Biochemist: The target is shikimate kinase from Bacteroidota: MKIFLIGFMGSGKSTVGVDLAHILGYRFIDLDEYIEQKHNLSIKLIFETKGEDYFRMIENETLKEVCSFEGDFVISSGGGTSCFYNNIDYMNRNGITVYLRAEVSTLVARLIESKVDRPLLWGKTKDELNEYIIRVLNERKKYYEKAQVIIDADNANPKDLAQLIISTVNI

The starting minibinder is: QSVDDRLQDLYIKAMIALYDNGGDASNPEAAAAFSEFAAFMKENGIKELDKELLPGSSDENIEIANRLLPEFRQ

In silico complex, binder last:
Amino acid sequence: MKIFLIGFMGSGKSTVGVDLAHILGYRFIDLDEYIEQKHNLSIKLIFETKGEDYFRMIENETLKEVCSFEGDFVISSGGGTSCFYNNIDYMNRNGITVYLRAEVSTLVARLIESKVDRPLLWGKTKDELNEYIIRVLNERKKYYEKAQVIIDADNANPKDLAQLIISTVNI
Amino acid sequence: QSVDDRLQDLYIKAMIALYDNGGDASNPEAAAAFSEFAAFMKENGIKELDKELLPGSSDENIEIANRLLPEFRQ
Repeated sequence: MKIFLIGFMGSGKSTVGVDLAHILGYRFIDLDEYIEQKHNLSIKLIFETKGEDYFRMIENETLKEVCSFEGDFVISSGGGTSCFYNNIDYMNRNGITVYLRAEVSTLVARLIESKVDRPLLWGKTKDELNEYIIRVLNERKKYYEKAQVIIDADNANPKDLAQLIISTVNI
Repeated sequence: QSVDDRLQDLYIKAMIALYDNGGDASNPEAAAAFSEFAAFMKENGIKELDKELLPGSSDENIEIANRLLPEFRQ
């Protein structure tokens, strides 16, 4: 069984994914971390040296590789993963897709509190970040909403969201 | 697997092989991948690639692939 967590950055995909995998006795993969390990480069450095087009191609190939693994997995994807090529359709054919939907204000708050240096956030005011998230989320919603399951992630901790996913998917 | 899904898989395989080998289409790995891709296109009557067939690919990469593919068709 493969369970894919999709959604915008700051939606809690990896945090919820770790808790979900633990409760189910599944293995956990963060797809971005797996790509970084395979290529011995950070995502940032892959973008800077090889470009986004190359990253999206290896992302597609890595998604398919992970789907070929034997066993049960929870897979957290990057915020853009489901939005390129046939990736969302491939995920839907090979497992259960769960969109962790969050309000813009929730995403802004979590990204401001994050210690991770993100190039997209560099030099932005809170208002500029808010407008950026609205624009990108509006472009991505048509891909995220292709998920089989949509979970509102605004008001629950990761364990409660993991339990809600389990009850909603009926596993 | 749909024709469109298989086309995307072969495109991505060929383009990765190209980039991983310094953009050299005569490299054996890149040439093998482009030959398989070109054969699939011929079998399915696909003459030219575009963004409708390859959503998420850049215009630049589509142009590169369209330029190289004729070299691998018989």

Structural biologist: All structures and outcomes here are predictions, untested by experiment.

Biochemist: What does I12->F do in the binder's first helix?

Structural biologist: I12 rests against the target's M57, N60 and Y85. The swap is predicted to be deleterious. Phenylalanine reaches the same residues, but binder Q8 loses its hold on target N86, and binder P55 loses its backbone hydrogen bond to target Y85. The larger ring may push its neighbours out of position.

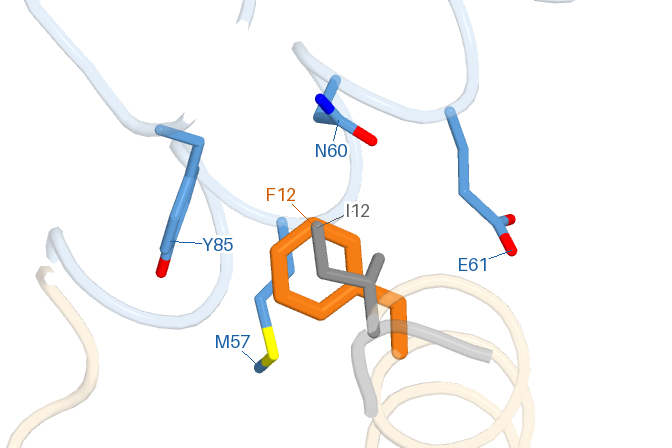
I12->F, with the old side chain gray, the new one orange, and target M57, N60, E61 and Y85 blue. Only one of the repeated predictions is pictured each time, with dashes for its possible hydrogen bonds; the description keeps to bonds found in a majority of the models.

Biochemist: What about Q8->W + I12->Y?

Structural biologist: Binder Q8, a turn from I12, lies against target Y85 and N86 and hydrogen-bonds to the N86 backbone. This variant underperforms the start badly in silico. It has no reliable docked position; two large rings may crowd the site, though their effects cannot be separated.

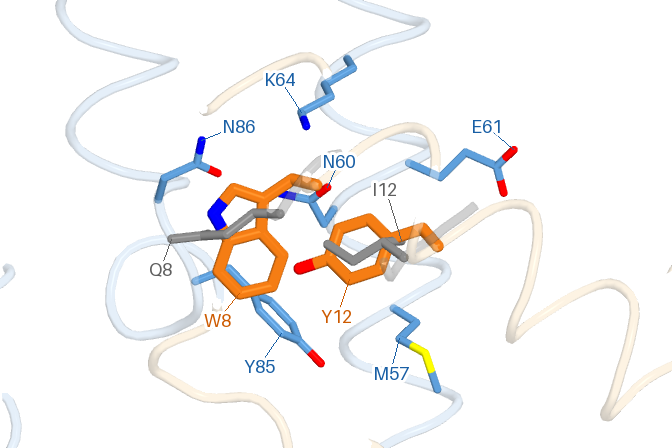
Q8->W + I12->Y near target M57, N60, E61, K64, Y85 and N86.

Biochemist: And S57->A, in the binder's loop?

Structural biologist: The serine leans on target Y85. Alanine is predicted to be beneficial, and this becomes the working design. It only grazes Y85, but binder Q8 gains a hydrogen bond to target N86, and binder I12 reaches target E61. A smaller side chain may let the first helix settle better.

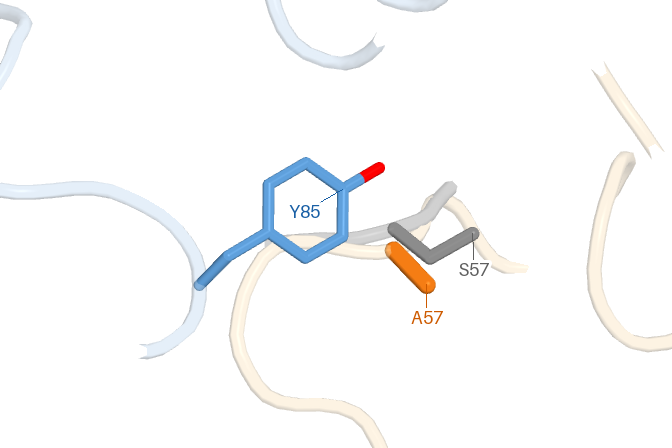
S57->A beside target Y85.

Biochemist: How does I12->A + A57->L compare?

Structural biologist: I12 now touches target M57, N60, E61 and Y85, while A57 brushes that same tyrosine. The variant is predicted to bind far more weakly, and its placement is uncertain. Alanine probably leaves a hollow and leucine may crowd the loop, but either could dominate.

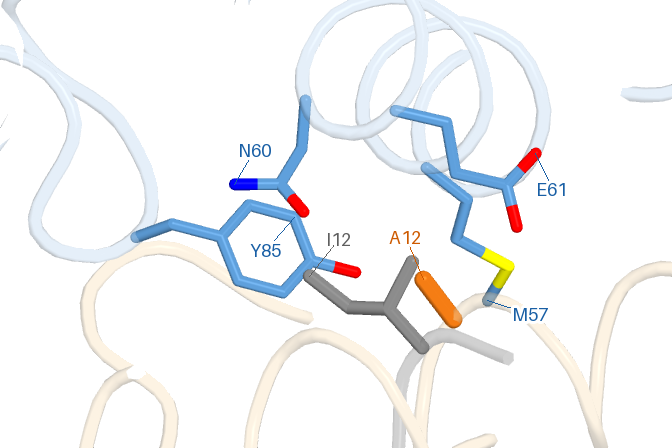
I12->A among target M57, N60, E61 and Y85.

Biochemist: What happens with N61->D, in the binder's third helix?

Structural biologist: N61 makes only glancing contact with target D53 and M57. The swap is predicted to be strongly deleterious. Aspartate sits against M57 but brings its negative charge close to D53, so repulsion is the likely cause. Other contacts shift too: binder D20 gains a salt bridge to target K50, while binder Q8 loses its packing and backbone bond with target N86.

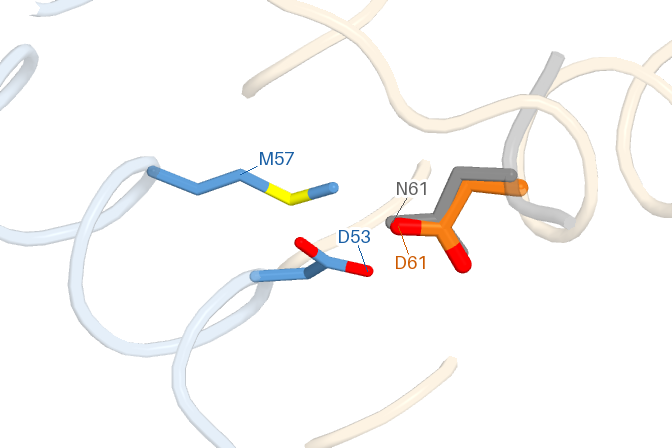
N61->D near target D53 and M57.

Biochemist: Back on the first helix, what about Y11->R?

Structural biologist: Y11 lies against target Y85. With arginine there, the binder underperforms by a wide margin in silico. No dependable arrangement of the complex emerges, so I can only suggest that a flexible, charged chain replaces the aromatic packing poorly.

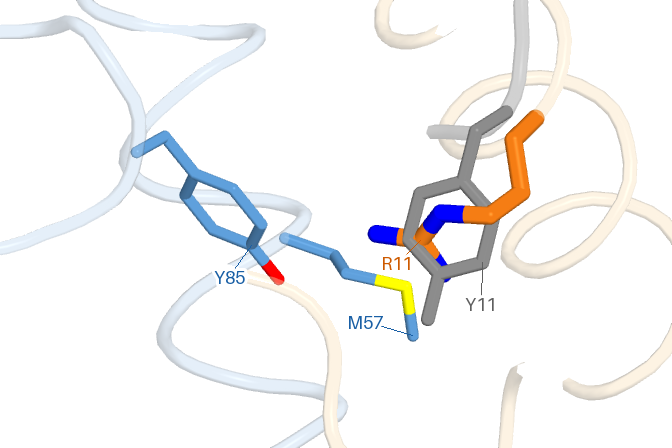
Y11->R near target M57 and Y85.

Biochemist: And Y11->F + F37->L?

Structural biologist: Y11 has that contact with target Y85, whereas F37, in the binder's second helix, has no lasting target partner. Predicted binding is weaker. Neither new residue holds a target contact, and binder Q8 loses its packing and backbone bond with target N86. The tyrosine hydroxyl may matter, or leucine may disturb the binder's own fold.

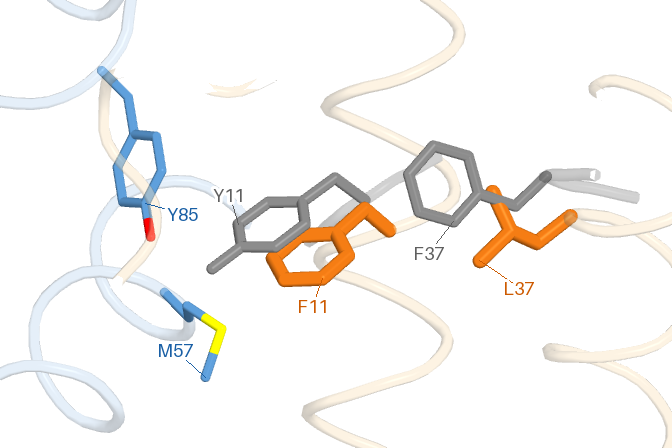
Y11->F + F37->L, shown with target M57 and Y85.

Biochemist: What comes of D20->E + G56->D?

Structural biologist: D20, on the first helix, hydrogen-bonds to target Y54, and G56, in the loop, skims target F84 and Y85. The pair outperforms the working design in silico, and both swaps are kept. E20 retains the bond and also packs against Y54, while D56 nestles against F84 and Y85 and bonds to the Y85 backbone. Binder D5 and Q8 give up their bonds to target N86, but Q8 bonds to the Y85 backbone and binder Y11 meets target M57. Closer packing plausibly helps, though neither swap can take sole credit.

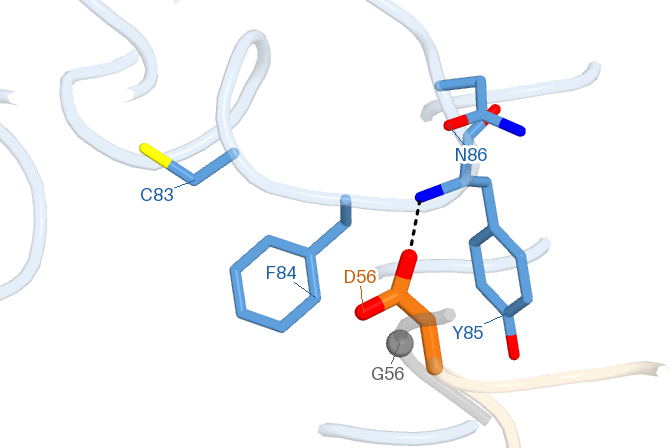
G56->D beside target C83, F84, Y85 and N86.

Biochemist: How about D9->L, on the first helix?

Structural biologist: D9 forms a salt bridge with target K64. The leucine variant is predicted to bind more weakly. It hardly reaches K64, and binder I12 slips off target E61. The lost charge pairing probably goes uncompensated.

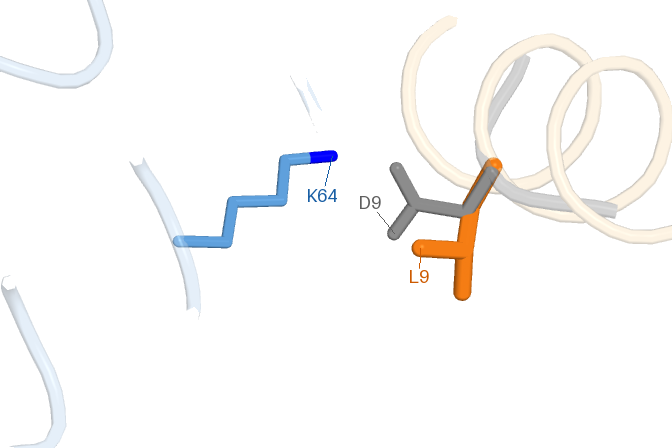
D9->L beside target K64.

Biochemist: And Y19->E + E20->Q?

Structural biologist: Y19 rests on target Y54 and M57, and E20 both touches and hydrogen-bonds to Y54. Together the swaps are predicted to be highly deleterious, leaving no trustworthy picture of the complex. Replacing a ring with a charge on this largely hydrophobic patch seems costly, but the glutamine may contribute.

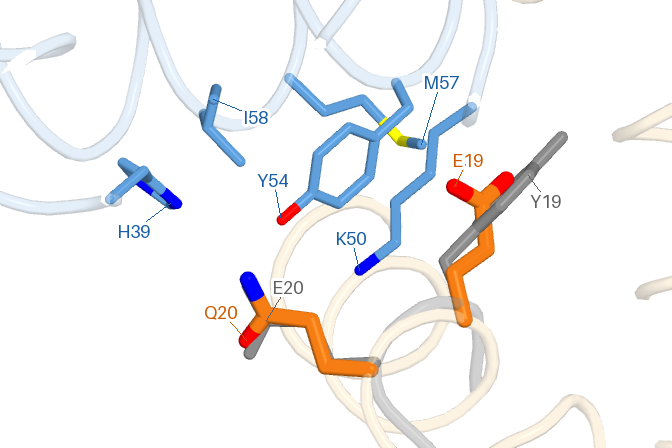
Y19->E + E20->Q overlaid on the working design's pose, with target H39, K50, Y54, M57 and I58.

Biochemist: What does A57->I do in the loop?

Structural biologist: A57 just brushes target Y85. In silico, isoleucine underperforms it greatly. It packs against Y85, and binder N61 gains a hydrogen bond to target D53, but binder S58 loses its own bond to D53. Binder D56 also loses target F84 and its bond to the Y85 backbone. Bulk here appears to displace the loop, consistent with alanine's advantage over serine.

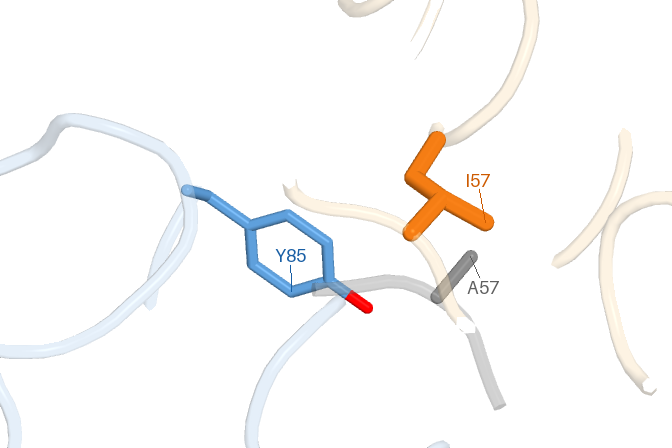
A57->I beside target Y85.

Biochemist: How does I12->F fare in the current working design?

Structural biologist: I12 sits among target M57, N60, E61 and Y85. Here the swap is predicted to weaken binding sharply. Phenylalanine keeps all but E61, and binder Q8 trades its bond to the Y85 backbone for one to target N86. In both backgrounds, the ring seems to disturb Q8.

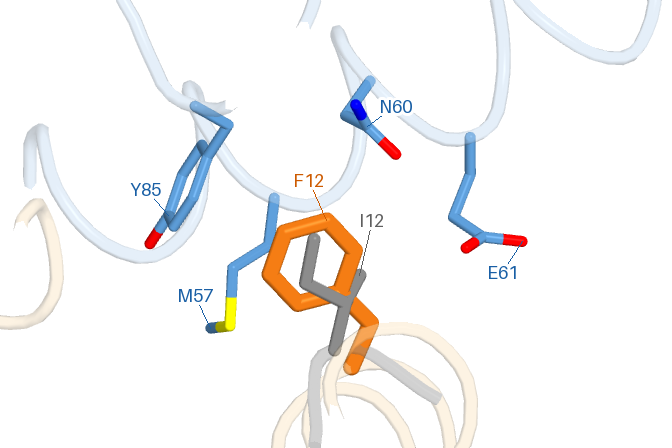
I12->F among target M57, N60, E61 and Y85.

Biochemist: What about E20->Y?

Structural biologist: E20 holds target Y54 through packing and a hydrogen bond. The variant underperforms in silico. Tyrosine lies against target H39 instead, and although binder S58 and N61 add bonds to target D53, these apparently do not make up for leaving Y54.

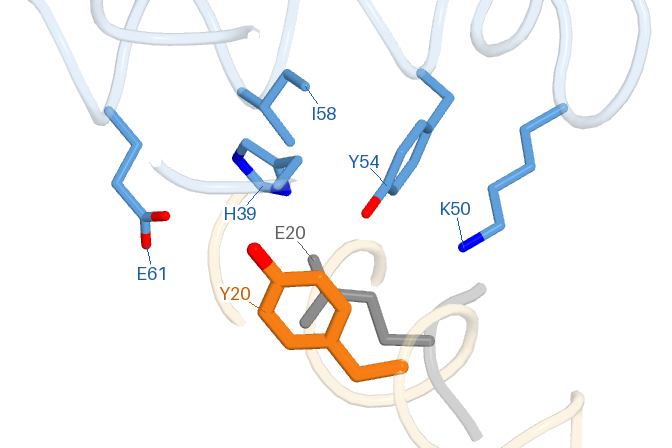
E20->Y with target H39, K50, Y54, I58 and E61.

Biochemist: And I16->V, on the first helix?

Structural biologist: I16 contacts target M57, I58 and E61. The valine variant is predicted to bind more tightly and becomes the working design. Its partners are unchanged, so the contacts do not explain the gain; perhaps the shorter side chain fits with less strain.

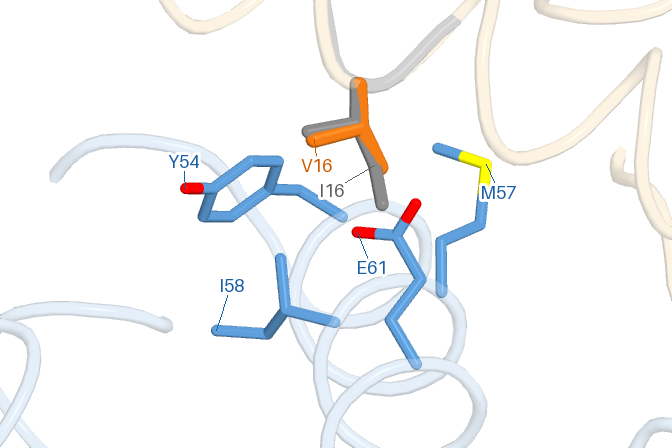
I16->V among target Y54, M57, I58 and E61.

Biochemist: What happens with D56->A in the loop?

Structural biologist: D56 touches target F84 and Y85 and hydrogen-bonds to the Y85 backbone. Alanine is predicted to be strongly deleterious. Only the packing against Y85 survives, suggesting that the hydrogen bond, the F84 contact or both matter considerably.

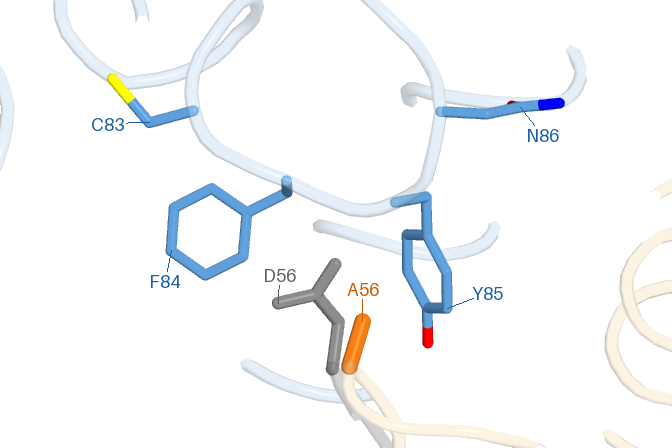
D56->A beside target C83, F84, Y85 and N86.

Biochemist: Which design comes out best overall?

Structural biologist: The one carrying I16->V + D20->E + G56->D + S57->A, which far outperforms the start in silico and has a confidently predicted interface: QSVDDRLQDLYIKAMVALYENGGDASNPEAAAAFSEFAAFMKENGIKELDKELLPDASDENIEIANRLLPEFRQ

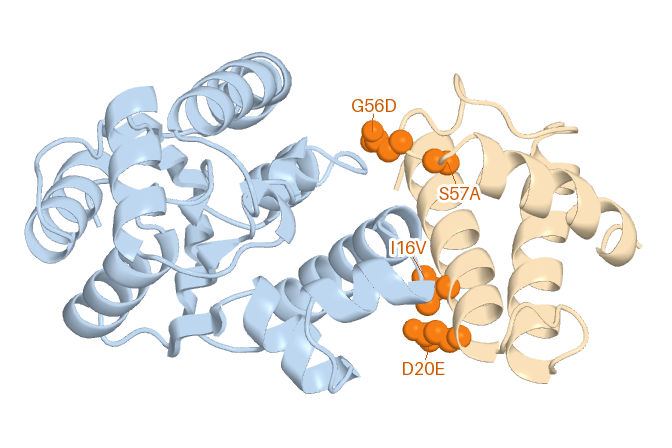
The whole complex, with the target pale blue, the binder pale orange and side chains that differ from the start as orange spheres.

Biochemist: So what does this target want from a binder?

Structural biologist: The predictions favor a helix that covers target M57 with hydrophobic side chains: modest branched ones at binder I12 and V16, surrounded by Y11, M15 and Y19. Polar contacts border that patch. Binder D5 and D9 pair with target R93 and K64 respectively, binder E20 bonds to target Y54, and binder Q8 bonds to the backbone of target Y85. In the binder's loop, they favor aspartate at 56 against target F84 and Y85, and a small alanine at 57, with S58 bonding to target D53. The roles of binder D5, M15 and S58 rest on modelled contacts alone.

They disfavor an aromatic ring at binder position 12, bulk at 57, arginine at 11, and a negative charge at 61 beside target D53. Replacing the acids at binder positions 9, 20 or 56 with nonpolar or aromatic side chains is also expected to weaken binding.